Shaping a nanobody against a Streptomycetaceae transposase

A surface that mixes nonpolar and charged side chains poses a chemical problem: a binder must shield the former from water without leaving the latter buried and unpaired. This site on a Streptomycetaceae transposase presented such a mixture across a strand, a loop and a helical stretch.

Target sequence, possibly a single domain: MAVEFVGIDPNTDRDHCPTVWADAEAQEILLQGWKPSPETQTECEGSSPANGPVPDSEAIVRIPARMIPMIREACDAVERAQLR

Starting nanobody: QVQLVESGGGLVQAGGSLRLSCAASGFTSRPILMHWYRQAPGKEREWVAAITWRSGHTHYADSVKGRFTISRDNAKNTVYLQMNSLKPEDTAVYYCNVQTVSSSGRFYAYWGQGTQVTVSS

Predicted structure:
């Protein structure tokens, strides 16, 4: 159970920031991002093949493009653990 | 005490090139992520480019894609921004930002004082 920090958006004002972690044991990437507007939430739900709205156990988040390199690092970290 | 020192700014004609450097010293933790930002007078600070320390993954703002290249030299604890095909709208103070993590998992973020880039038409 080791959640490994990968990166956080530095362009924030000390409150919550988009953040990326890798959890190699769980084979997961963890994302902290901004909540979408209700309009964006509806668009995503309407374009999904899943029935109904996003359940309470799940969430849609927004991550800015400047975090893409950190998401790639998290992918690499999870993949390295899989090859062992 | 981590220090970040930007250099390489100056006055250049449109179409010219500059290479910015951000030399980091005083590390007690290892860098994981570096950014360049810029701020023009009267405007908000704008993200320009990012590079990861370990794998060198990069991403660029649309306004600089294809013209600017971020790179790093891990042995020198230095991040670079090669700026080609400069335009007057690139005129700004350029800042580097470095994130580090300690062996205990604690995060730190550092900003330099900036270097001025002026692109004349």

All structures and binding effects were computed by a model, not measured. Residues are numbered sequentially along each chain, without an antibody scheme. Each round was compared with the reference, the best design so far, beginning with a nanobody that the model could not place confidently on the target.

Round 1. Introduced into the binder, L33F/V101L improved predicted affinity and became the reference. A defined pose emerged, with Phe33 in CDR1 against target Val6, Gly7 and Met70, and Leu101 in CDR3 against target Phe5. Larger nonpolar side chains plausibly covered this greasy patch better, though neither mutation was tested alone.

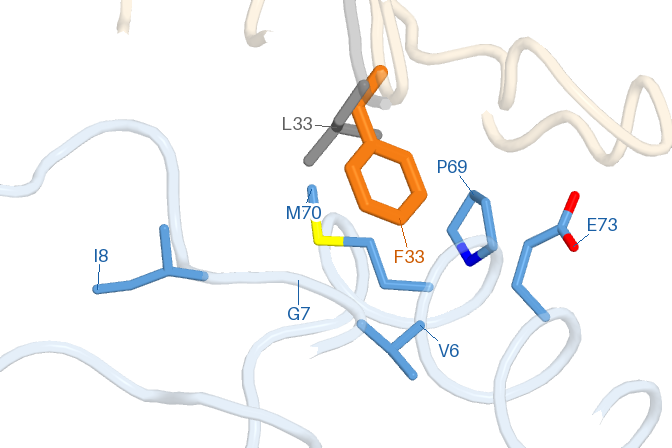
L33F is shown with the old side chain gray, the new one orange, and target residues, including Val6, Gly7 and Met70, blue. Only one of the repeated predictions is pictured each time, with dashes for its possible hydrogen bonds; only those that persist from model to model count as bonds in the text.

Round 2. The predicted affinity conferred by R54N/G56F trailed far behind that of the reference. In CDR2, Arg54 had rested against target Arg80 despite their like charges, while Gly56 had grazed target Glu73. The variant had no reliable pose. Lost arginine packing or crowding by the new ring could have been responsible.

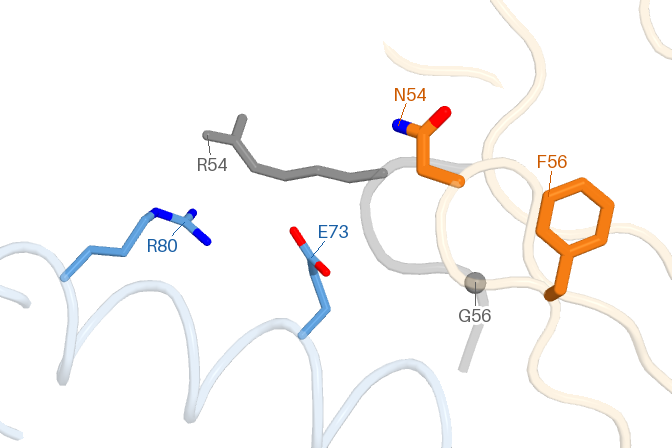
R54N/G56F is shown with target Glu73 and Arg80.

Round 3. Per the model, T52R probably impaired recognition severely. Thr52 in CDR2 had contacted target Pro69 and Glu73, hydrogen-bonding to the latter. Arginine might seem a natural partner for glutamate, but no convincing pose remained, suggesting too little room for a long side chain.

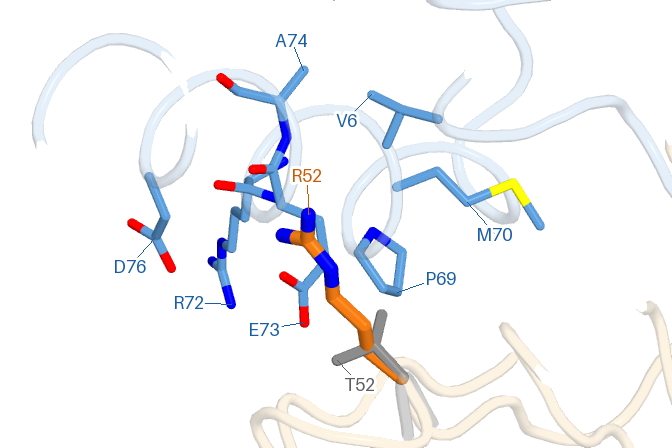
T52R is overlaid on the reference pose near target Pro69, Met70 and Glu73.

Round 4. The binder with H59R/N97L was a weaker predicted hit than the reference. His59 in CDR2 had nestled against target Ala65, Ile68 and Pro69, and Asn97 in CDR3 had brushed target Pro10. Placement became uncertain. Arginine may have suited the nonpolar helical patch poorly, but its effect could not be separated from leucine's.

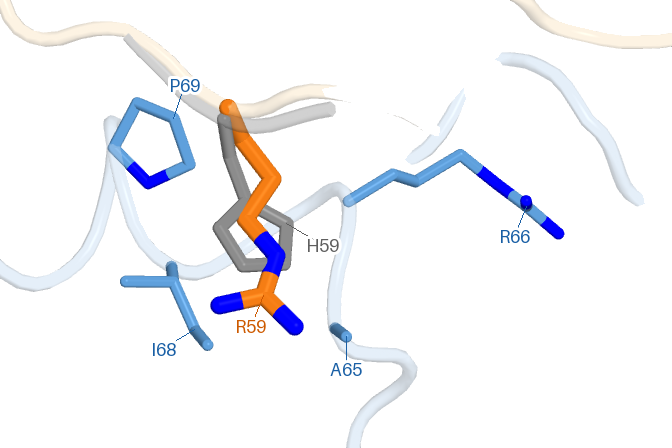
H59R is shown with target Ala65, Arg66, Ile68 and Pro69.

Round 5. After G56E/L101E, the binder was expected to bind much more loosely. The model no longer settled on a pose. One carboxylate replaced the leucine lying against target Phe5, and the other arrived near target Glu73, so both lost nonpolar contact and charge repulsion were plausible costs.

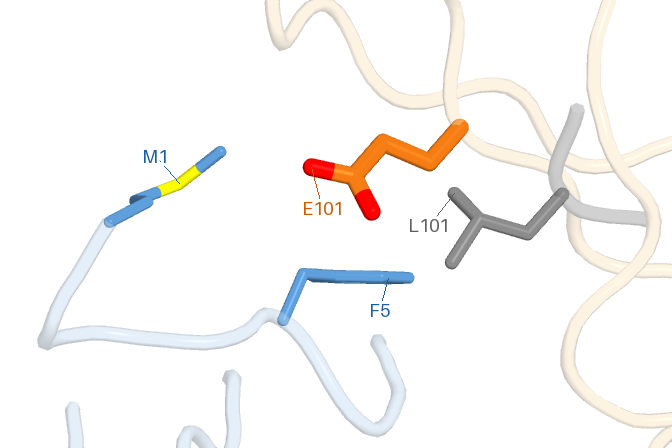
L101E is shown with target Met1 and Phe5.

Round 6. The model indicated that S55K weakened the interface. Ser55 in CDR2 had hydrogen-bonded to target Glu73 through both backbone and side chain, whereas the variant lacked a dependable pose. A flexible positive charge apparently could not replace a short, well-placed hydroxyl.

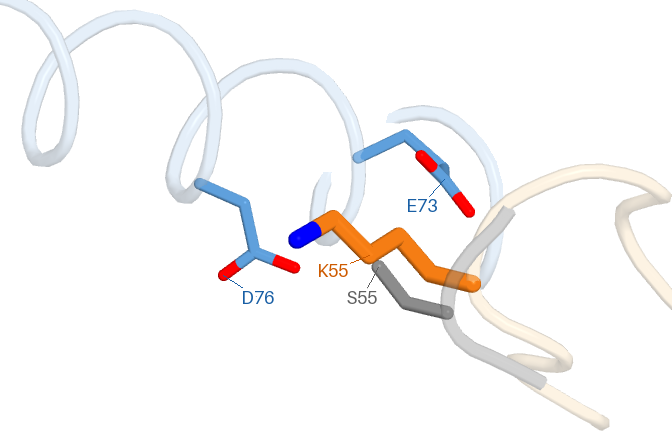
S55K is shown with target Glu73 and Asp76.

Round 7. Introducing H57G badly compromised predicted affinity. His57 in CDR2 had lain across target Pro69, Arg72 and Glu73 and hydrogen-bonded to Asp76. Glycine offered no side chain for these contacts and may also have loosened the loop, consistent with the loss of a clear pose.

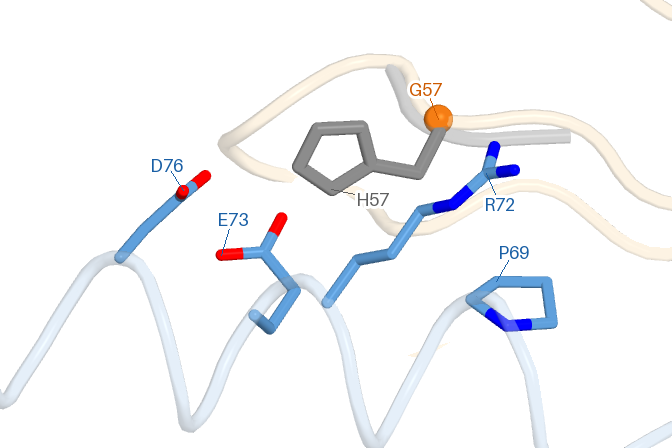
H57G is overlaid on the reference pose with target Pro69, Arg72, Glu73 and Asp76.

Round 8. The computed affinity conferred by G56S roughly equalled that of the reference. Like glycine, Ser56 only skimmed target Glu73. Binder Gln99 gained a hydrogen bond to the backbone of target Ile8 without evident benefit, and the mutation was not kept.

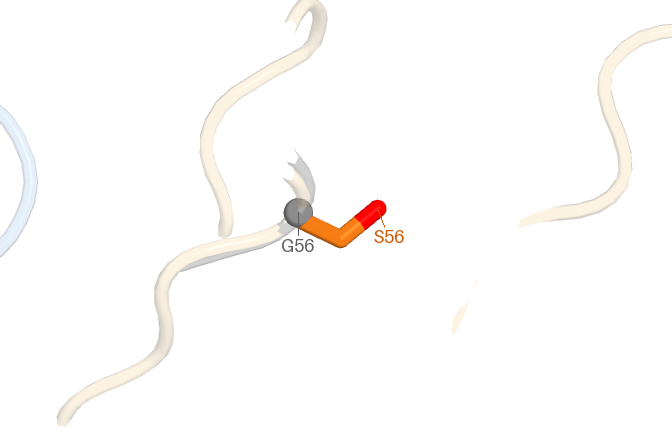
G56S is shown with no target residue close enough to draw.

Round 9. Per the model, I32V probably left recognition intact. This CDR1 position traded glancing contacts with target Phe5 and Val6 for packing against Met70. Either branched nonpolar residue seemed adequate, and the reference retained Ile32.

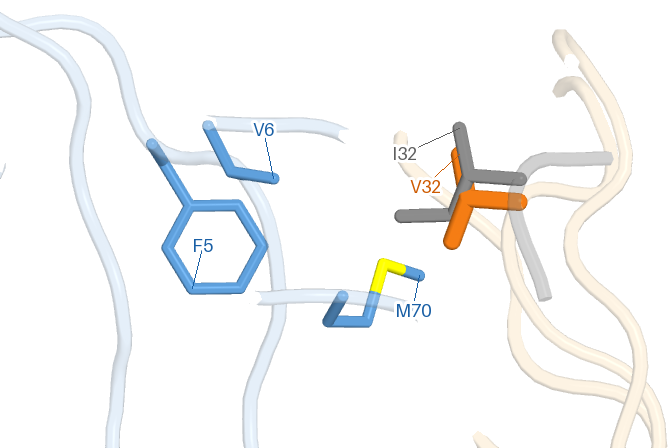
I32V is shown with target Phe5, Val6 and Met70.

Round 10. With A50S/L101V, the binder was a weaker hit in the model. Ala50 in CDR2 had lightly touched target Arg66 and Pro69, Leu101 had met target Phe5, and the variant could not be placed reliably. Returning to valine may have shortened the reach to Phe5, although the added hydroxyl could also have contributed.

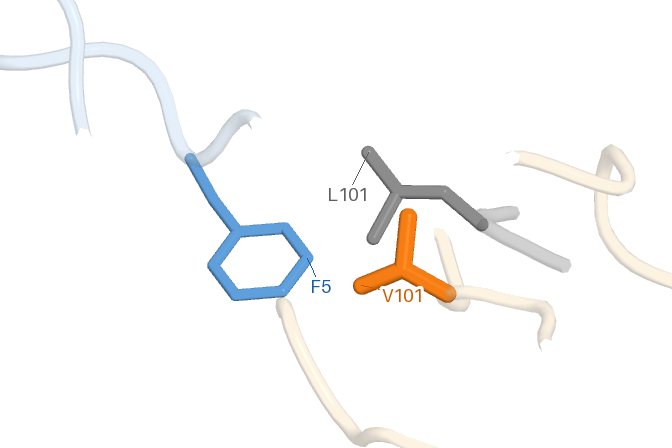
L101V is shown with target Phe5.

Round 11. After H35R, predicted binding was far looser. His35 in CDR1 had sat against target Pro10, and no trustworthy pose survived its replacement. A compact ring probably suited the proline surface better than a long, charged chain.

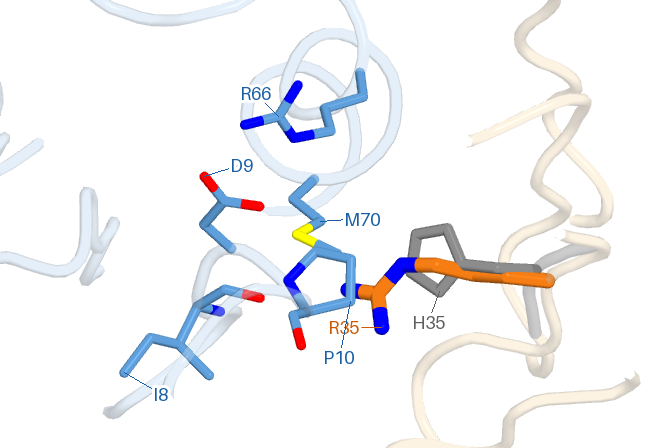
H35R is overlaid on the reference pose near target Ile8, Asp9 and Pro10.

Round 12. The model found that F107Y strengthened the interface, making this the new reference. Tyr107 in CDR3 preserved the ring's contacts with target Phe5 and Ile8, and binder Gln99 gained a hydrogen bond to the Ile8 backbone. That bond had brought no benefit in round 8, so the contacts did not fully explain the gain.

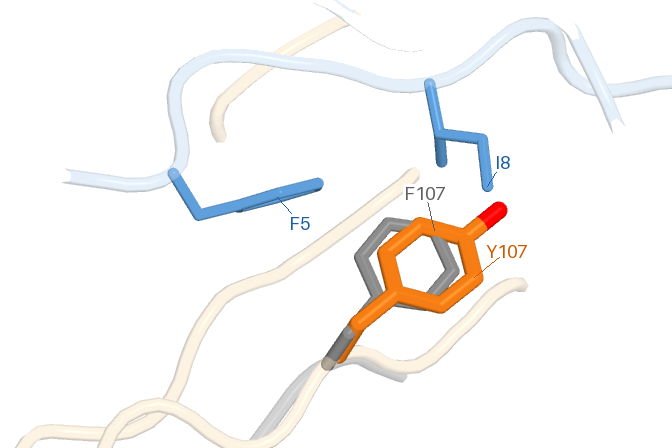
F107Y is shown with target Phe5 and Ile8.

Round 13. Introduced together, G56S/T58F compromised predicted affinity. In CDR2, Ser56 made no lasting target contact, and Phe58, like threonine, only brushed target Pro69 and Arg72. Target Glu73 lost its hydrogen bonds to binder Thr52 and the Ser55 backbone. Since G56S alone had been neutral earlier, the bulky phenylalanine may have disturbed the loop.

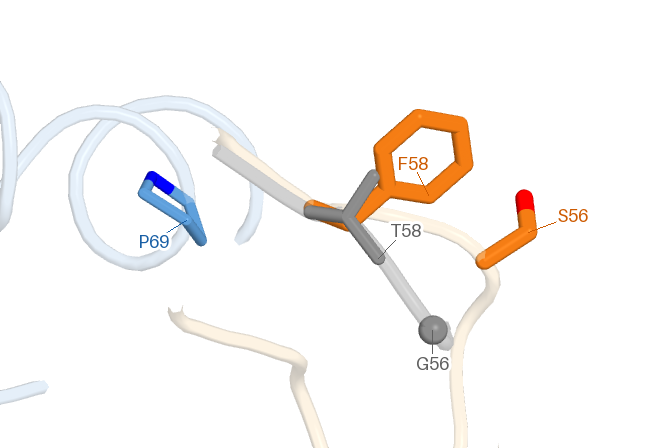
G56S/T58F is shown with target Pro69.

Round 14. The predicted affinity conferred by H57Y/N97F exceeded that of the reference, and both mutations were kept. Tyr57 retained histidine's contacts and added packing against target Asp76, while Phe97 pressed against target Pro10, which asparagine had scarcely reached. Framework Tyr37 gained hydrogen bonds to target Asn11 and the Pro10 backbone, although binder Ser55 lost one to Asp76. The larger rings plausibly filled gaps, but their separate contributions remained unknown.

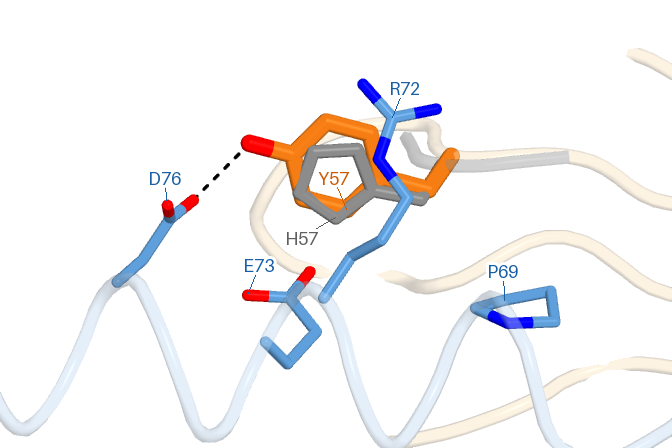
H57Y is shown with target Pro69, Arg72, Glu73 and Asp76.

Round 15. According to the model, R54K probably left recognition unchanged. Lys54 gave up arginine's packing against target Arg80 while keeping a like charge nearby, which suggested that this packing mattered little. Arg54 stayed in the reference.

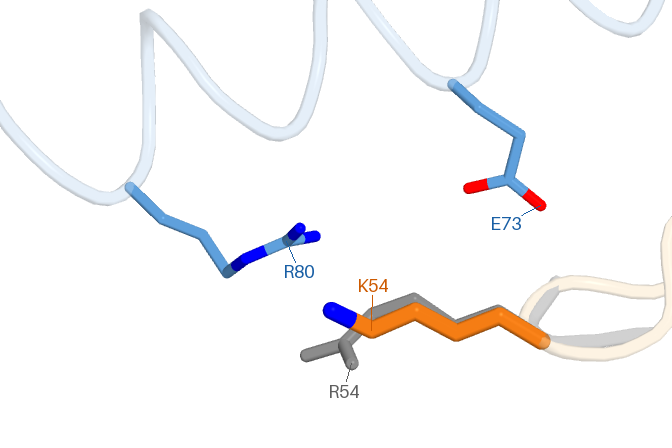
R54K is shown with target Glu73 and Arg80.

Round 16. The binder with H35K/Y57N was a far weaker predicted hit. It lost the ring against target Pro10 and the ring spanning target Pro69, Arg72, Glu73 and Asp76, and its pose became uncertain. Rounds 7 and 11 suggested that either loss could have been costly.

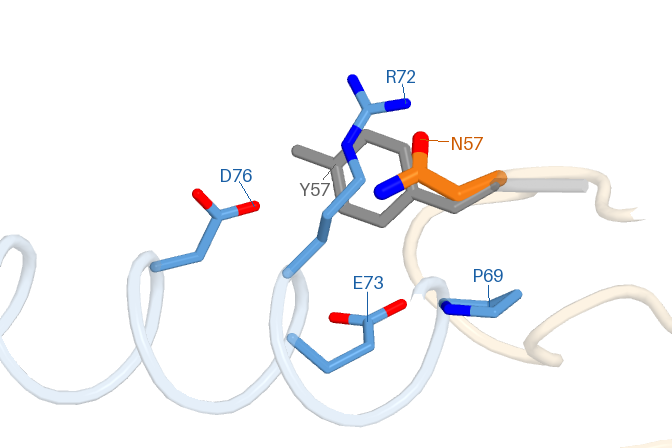
Y57N is overlaid on the reference pose with target Pro69, Arg72, Glu73 and Asp76.

Round 17. After T52S, the binder was predicted to bind more tightly and became the reference. Ser52 kept the hydrogen bond and packing with target Glu73 but relinquished Pro69. Binder Phe33 meanwhile left target Gly7 and gained contacts with Pro69 and Glu73. Removing a methyl group may have let this ring settle against the helix, fitting the tight space inferred from T52R.

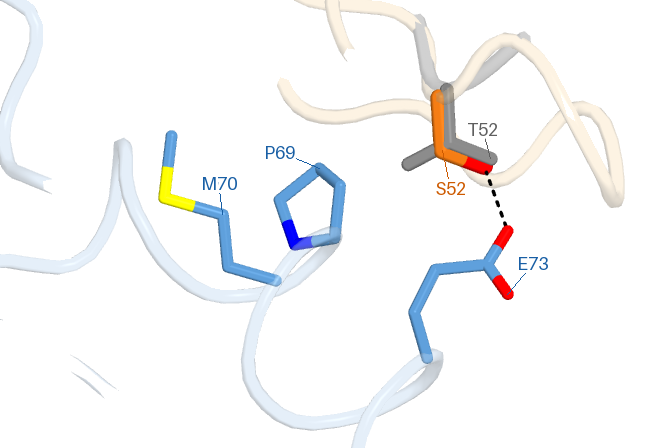
T52S is shown with target Pro69, Met70 and Glu73.

The best design carried L33F/T52S/H57Y/N97F/V101L/F107Y, with a confidently modelled interface and far better predicted binding than the start.

Final sequence: QVQLVESGGGLVQAGGSLRLSCAASGFTSRPIFMHWYRQAPGKEREWVAAISWRSGYTHYADSVKGRFTISRDNAKNTVYLQMNSLKPEDTAVYYCFVQTLSSSGRYYAYWGQGTQVTVSS

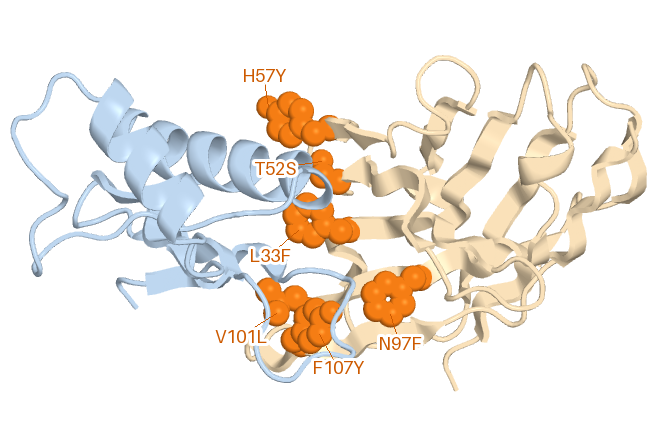
The final complex is shown with the target pale blue, the binder pale orange, and side chains that differ from the start as orange spheres.

Along the target's strand and loop, the predictions favored nonpolar and aromatic coverage: binder Leu101 and Tyr107 against target Phe5, and binder His35, Tyr37 and Phe97 around target Pro10, with Tyr37 and Gln99 hydrogen-bonding to the target backbone. Binder Phe33 bridged strand and helix. Along the helix, they favored rings at binder positions 57 and 59, with framework Trp47 against target Arg66, and small hydroxyl side chains at binder positions 52 and 55 to engage target Glu73.

They disfavored long positive side chains at binder positions 35, 52 and 55, even near target acids, and removal of the ring at 57. Less certainly, because the mutations came in pairs, they argued against bulk at 56 or 58, acids at 56 or 101, and arginine at 59.